Q: A phenylalanine in one of the target's loops sits against the CDR3 of a designed nanobody. The target is a nucleotidyltransferase domain-containing protein from Actinomycetota, or possibly one domain of it.

Target sequence: MTQGHTIETRREDVHVEVRLDGVVVASSGRPVLLDETGLPTRYYLPKEDVQAELRPISLRTHCPFKGDASYWTIQTEAGTHDGIAWSYEEPKEGAEDIQGLVAFFDDRAEVVVGTG

Starting nanobody: EVQLLESGGGEVQPGGSLRLSCAASGFTFSDAYMSWYRQAPGKQREWVSTIAYNGNAAYAESVKGRFTISRDNAKNTLYLQMSSLRAEDTAVYYCAKANDPGHALSGYYASWGQGTLVTVKP

Backbone model:
Amino acid sequence: MTQGHTIETRREDVHVEVRLDGVVVASSGRPVLLDETGLPTRYYLPKEDVQAELRPISLRTHCPFKGDASYWTIQTEAGTHDGIAWSYEEPKEGAEDIQGLVAFFDDRAEVVVGTG
Amino acid sequence: EVQLLESGGGEVQPGGSLRLSCAASGFTFSDAYMSWYRQAPGKQREWVSTIAYNGNAAYAESVKGRFTISRDNAKNTLYLQMSSLRAEDTAVYYCAKANDPGHALSGYYASWGQGTLVTVKP
């Protein structure tokens, strides 16, 4: 039962930049914002707006509310950032709006949100 | 309250081995995704390895083939066997328990130990 746990998606007129080692690796004006009970807002970006190669890693984890997460590595000139981003390629009902979009761990990457 | 206590760090020569341990309490260990992270002076914390509750494991490219993560669910203990150690492996190593199973590699959604220092001598 998922009673008491909510997932809501929305869009806002915001721009999201993601930086690793001071280098912009993603820049998007069309994020899907996801609000989930007990968690801060997450910014899911189209893979096309990621300016670095997303290399898959073998780890999959299961969220009972969103489905199976896939994880991605990004390599910059300064180094390799293993498992720096995640996505739900086949999300569960209620999370369809984030299908195939990537989000970044904001404790390991700099995620900057602005209006323009 | 989640408690994680790392041990097994120390000084080692290049090419040497160490085994890190993390004693866990305050949660159902056998249900958790458990990870090792490390942080060198002046650098961001980086992911090293994660082991799922079913034993499936993944590794950062820099440690693949040299490090082995394992767990003993009967002892509520996570391990990292480190081999072929190099100077760049010098760091404080942290045990982490994922608090959000959909974000197993997030430090924000993790409970952390205090860390154990590994120093690989020049």

How do they fit together?

A: That phenylalanine, target F105, meets binder H103, L105 and S106. Binder CDR2 lies against target L59, CDR1 reaches target T61 and H62, and the framework covers target I57 and D82. Numbering is sequential along each chain, with no antibody scheme. All structures and binding effects here are computed, not measured. Each candidate is compared with the reference, the best design so far.

Q: What does L105Y do in CDR3?

A: It is predicted to diminish binding. Binder L105 nestles among target L59, Y71, G83 and F105, and its backbone hydrogen-bonds to target R108. Tyrosine may be too large or polar for this pocket, but the candidate has no reliable pose to confirm that.

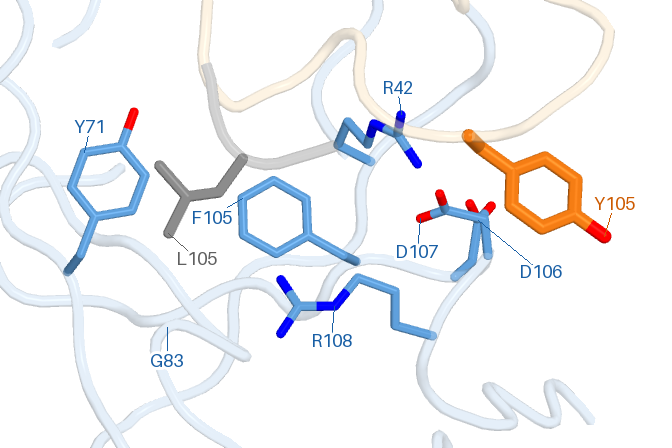
L105Y laid onto the reference pose, with the old side chain gray, the new one orange, and target residues including Y71, F105 and R108 blue. Dashes in these pictures mark polar contacts in a single prediction; the text counts only contacts that most of the models share.

Q: And T50V, in CDR2?

A: This edit is expected to hurt. Binder T50 rests against target L59. Valine is similar in size but lacks the hydroxyl, which may therefore matter, although the contacts show no role for it and the candidate's placement is uncertain.

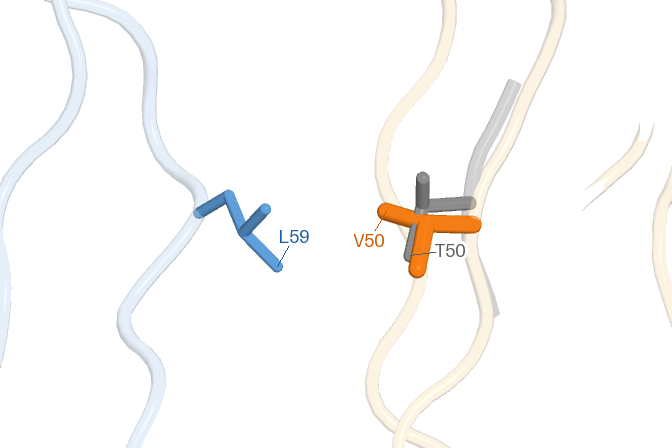
T50V beside target L59.

Q: How does Y33W fare in CDR1?

A: It is predicted to be damaging. Binder Y33 lies against target T61 and hydrogen-bonds to the backbone of target H62. Tryptophan probably cannot reproduce that arrangement of ring and hydroxyl, though its own contacts cannot be assigned confidently.

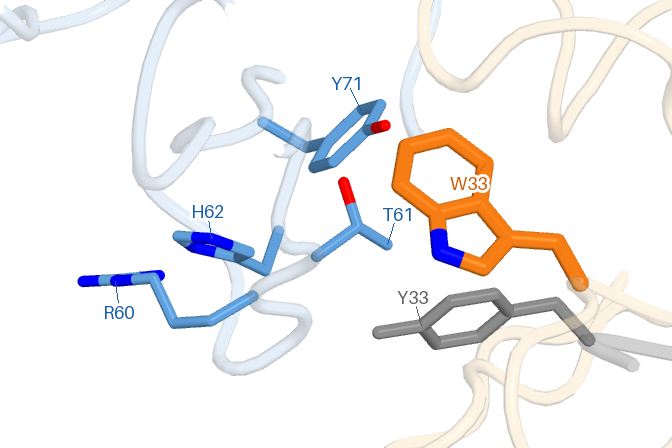
Y33W with target R60, T61, H62 and Y71.

Q: What about S106N in CDR3?

A: The modelled interface deteriorates. Binder S106 sits against target F105, where a longer amide side chain may fit poorly. No dependable pose emerges for the asparagine candidate.

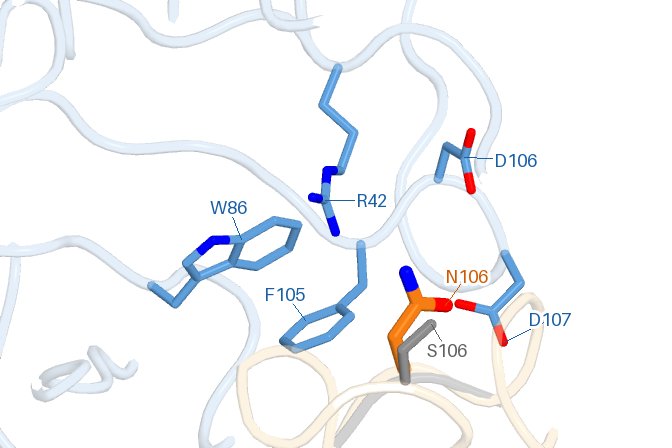
S106N near target W86, F105 and D107.

Q: What happens with T50W?

A: It is expected to reduce affinity, so the starting design remains the reference. A bulky indole replaces the threonine touching target L59, and the binding geometry becomes uncertain. Together with T50V, this suggests a preference for something both small and polar.

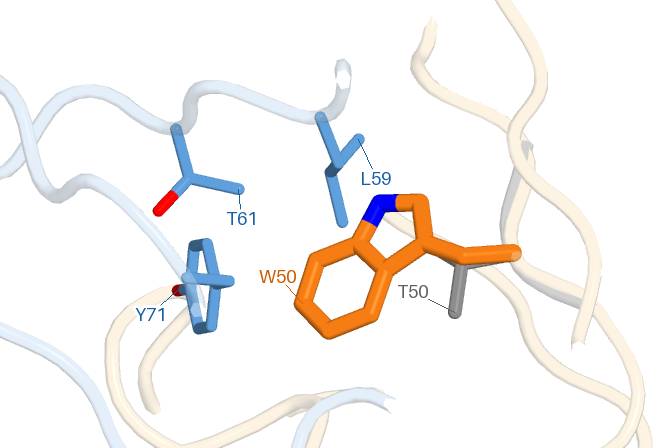
T50W laid onto the reference pose, with target L59, T61 and Y71.

Q: And A57L, in CDR2?

A: This is predicted to boost binding, and the candidate becomes the reference. Binder A57 only grazes target S58, whereas L57 forms a backbone hydrogen bond to it. Since that bond uses the main chain, leucine may act indirectly by favoring a suitable local conformation.

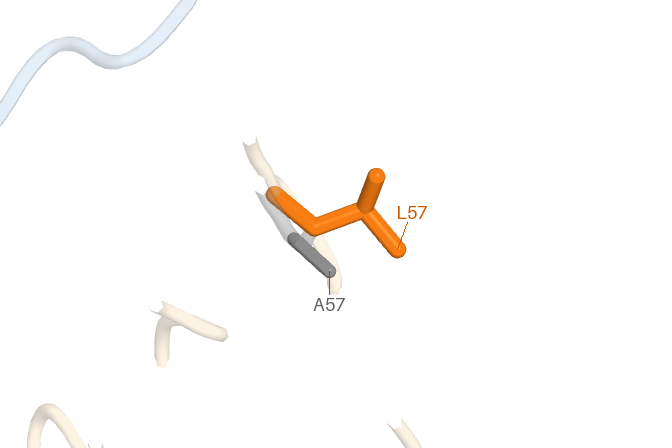
A57L, with no target residue close enough to be drawn.

Q: What does A58G do next door?

A: The modelled interface improves, and G58 is carried forward with L57. Binder A58 presses against target L59, while glycine hardly reaches it. Removing the methyl group may relieve crowding or let the backbone settle more comfortably.

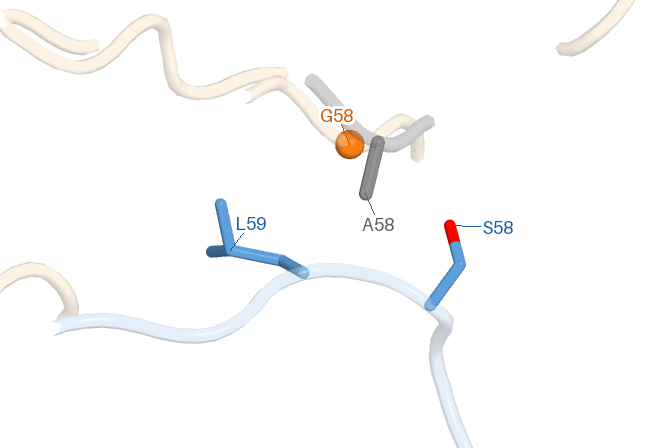
A58G beside target S58 and L59.

Q: How about P101Y in CDR3?

A: It is predicted to be tolerated, with essentially no change, so the reference keeps proline. There, binder P101 only skims target T61, H62, C63 and P64. Tyrosine makes fuller contact with target C63 and P64, but covering this patch brings no evident net benefit.

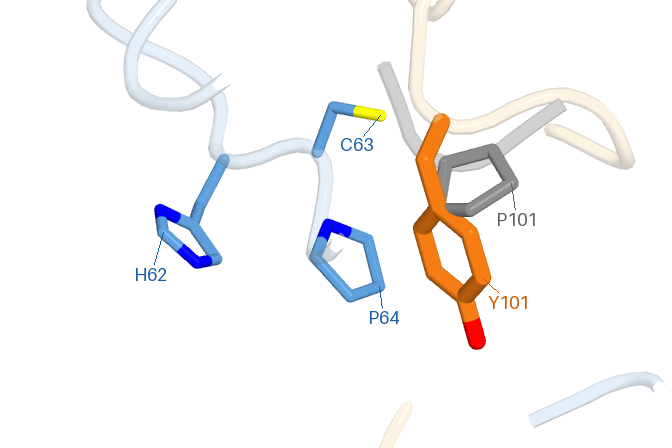
P101Y with target H62, C63 and P64.

Q: What is the effect of L105V?

A: It is predicted to be severely damaging. Valine still touches target Y71, G83 and F105, but loses leucine's contact with target L59 and the backbone bond to target R108. The reference's salt bridge between binder E61 and target R55 also disappears. The shorter, beta-branched side chain seems unable to span the pocket.

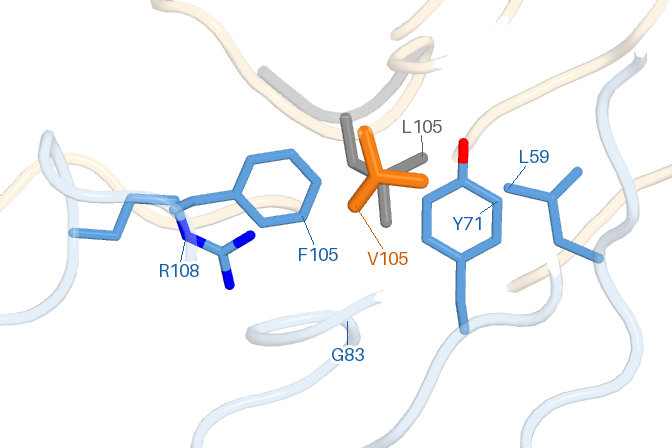
L105V among target L59, Y71, G83, F105 and R108.

Q: And L105Q?

A: The modelled interface deteriorates sharply. Of leucine's target partners, glutamine keeps only Y71 and F105, and its polar amide is probably ill suited to these largely hydrophobic surroundings. Elsewhere, binder E61 loses its salt bridge, binder G102 loses its backbone bond to target Y88, and binder D100 approaches the like-charged target E36.

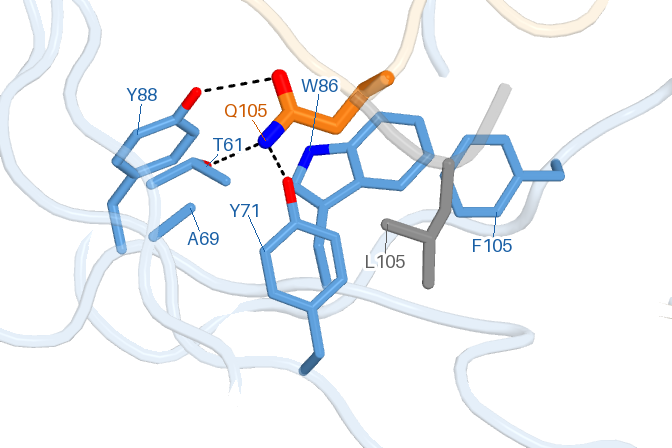
L105Q with the reference binder laid onto the new pose, near target Y71, W86, Y88 and F105.

Q: What does G107E do in CDR3?

A: It is expected to hurt. Glutamate retains glycine's backbone bond to target D107, while binder N56 gains contact with target R60 and binder S106 bonds to target D107. However, the backbone bonds from binder G102 to target Y88 and binder A104 to target Y71 vanish. Placing an acid near the target's aspartate may shift the loop unfavorably.

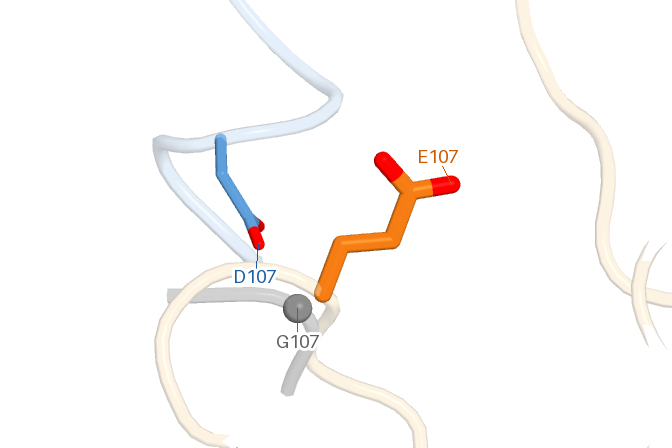
G107E beside target D107.

Q: And the neighboring edit, Y108S?

A: It is predicted to be advantageous and joins the reference. Binder Y108 lies against target D107 and bonds to it through the backbone, whereas serine merely brushes target D106 and D107. These lighter contacts do not explain the gain, though the large ring may have been awkward to accommodate.

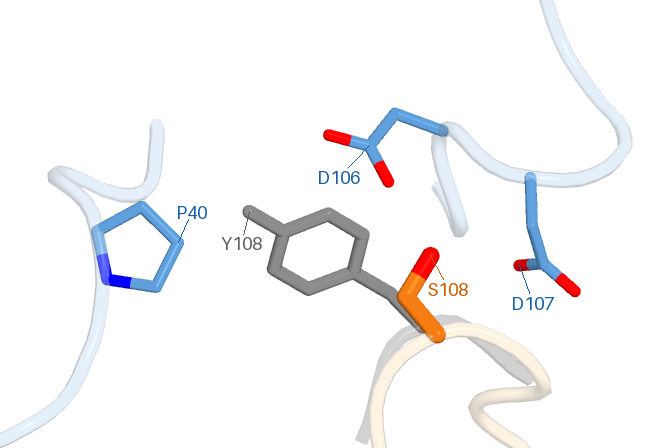
Y108S with target P40, D106 and D107.

Q: What comes of G107P?

A: It is expected to enhance affinity and is carried forward. Glycine's backbone bond to target D107 gives way to proline resting against target R108. Binder S106 gains a hydrogen bond to target D107, and binder N56 meets target L59 and R60, while binder G102 loses its bond to target Y88 and binder Y109 leaves target P40. Several of these shifts also accompany G107E, so the benefit more plausibly comes from proline's uncharged, rigid ring, although S108 is now present too.

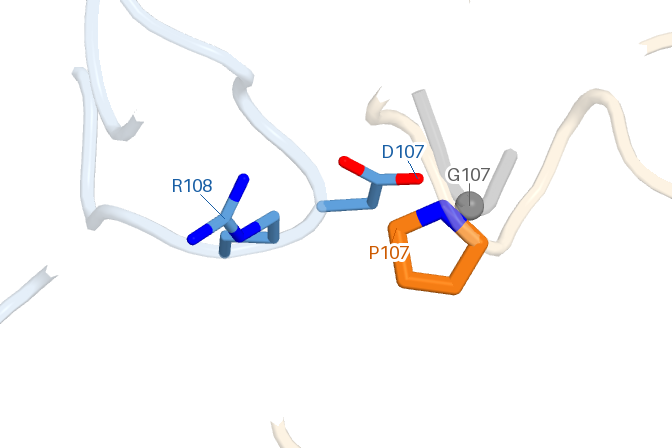
G107P beside target D107 and R108.

Q: Back in CDR2, what about G58M?

A: It is predicted to diminish binding greatly. Binder G58 lies just within reach of target S58 and L59, and the methionine candidate cannot be placed reliably. With alanine also ranking below glycine, there appears to be little room for a side chain.

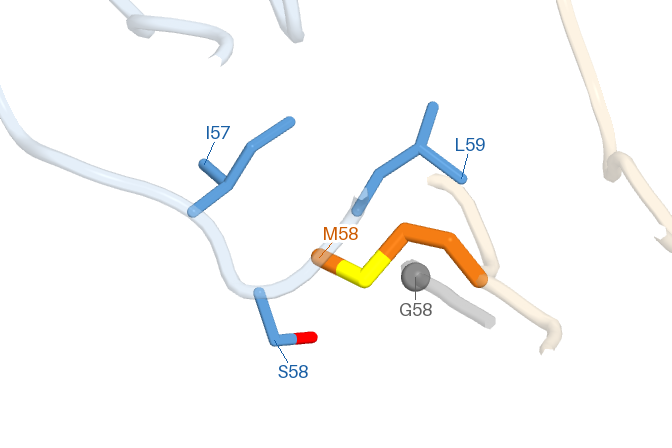
G58M with target I57, S58 and L59.

Q: How does L105F compare with the reference?

A: It is expected to reduce affinity. The new ring keeps leucine's contacts and adds target I57 and D82. Yet binder N56 parts from target R60, binder A60 from target D82, and binder E61 from target R55. The extra bulk may fill the pocket at the cost of displacing other parts of the binder.

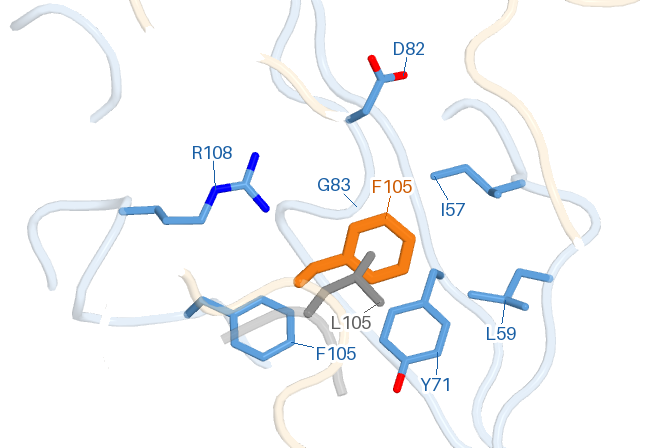
Binder edit L105F among target I57, L59, Y71, D82 and F105.

Q: And A104Y, in CDR3?

A: The modelled interface is about as good as before, and the reference keeps alanine. Both residues touch target T61. Tyrosine adds a hydrogen bond to the backbone of target H62, but binder N56 loses contact with target L59, perhaps offsetting it.

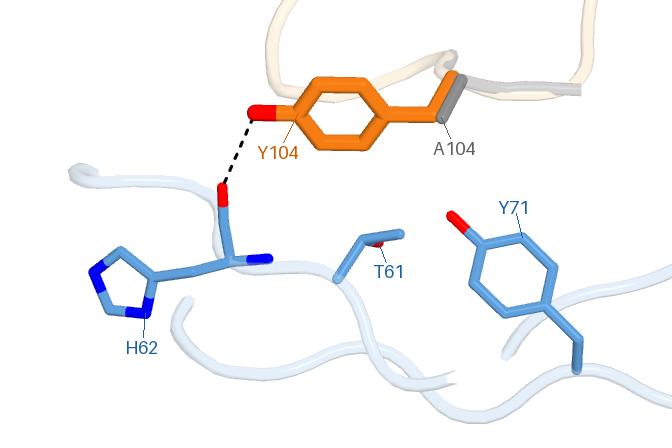
A104Y with target T61, H62 and Y71.

Q: Which design is best overall?

A: The one carrying A57L, A58G, G107P and Y108S. It is predicted to bind far better than the start, with a confidently modelled interface in which binder S108 now hydrogen-bonds to target D107.

Final nanobody: EVQLLESGGGEVQPGGSLRLSCAASGFTFSDAYMSWYRQAPGKQREWVSTIAYNGNLGYAESVKGRFTISRDNAKNTLYLQMSSLRAEDTAVYYCAKANDPGHALSPSYASWGQGTLVTVKP

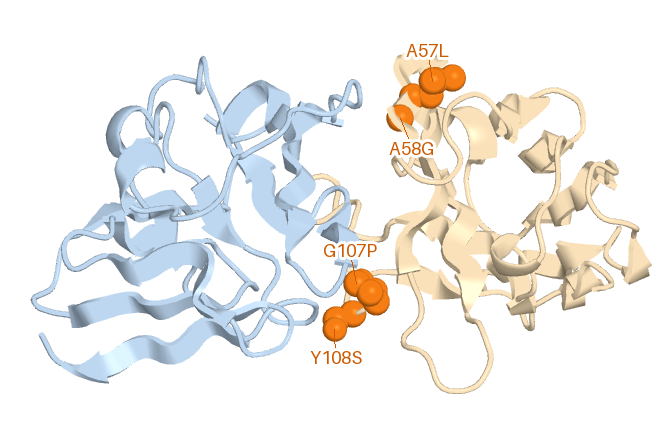
The whole final complex, with the target pale blue, the binder pale orange, and side chains that differ from the start as orange spheres.

Q: What does this target want from a binder?

A: The predictions favor leucine at binder position 105, spanning the pocket of target L59, Y71, G83 and F105. Around it, they favor binder Y33 against target T61 and H62, small polar T50 against target L59, and S106 against target F105 and D107. In CDR2 they prefer leucine at 57 and glycine at 58, and in CDR3 proline at 107 and serine at 108. Binder W47, N56, A60, E61, H103 and Y109 also carry the modelled interface, though no edit tests them, while positions 101 and 104 accept tyrosine without benefit.

On the binder, the predictions argue against shorter, polar or aromatic replacements at 105, tryptophan at 33, valine or tryptophan at 50, added bulk at 58 or 106, and glutamate at 107. Overall, they favor a well-fitted hydrophobic anchor with compact residues following it, and they do not reward extra contact for its own sake.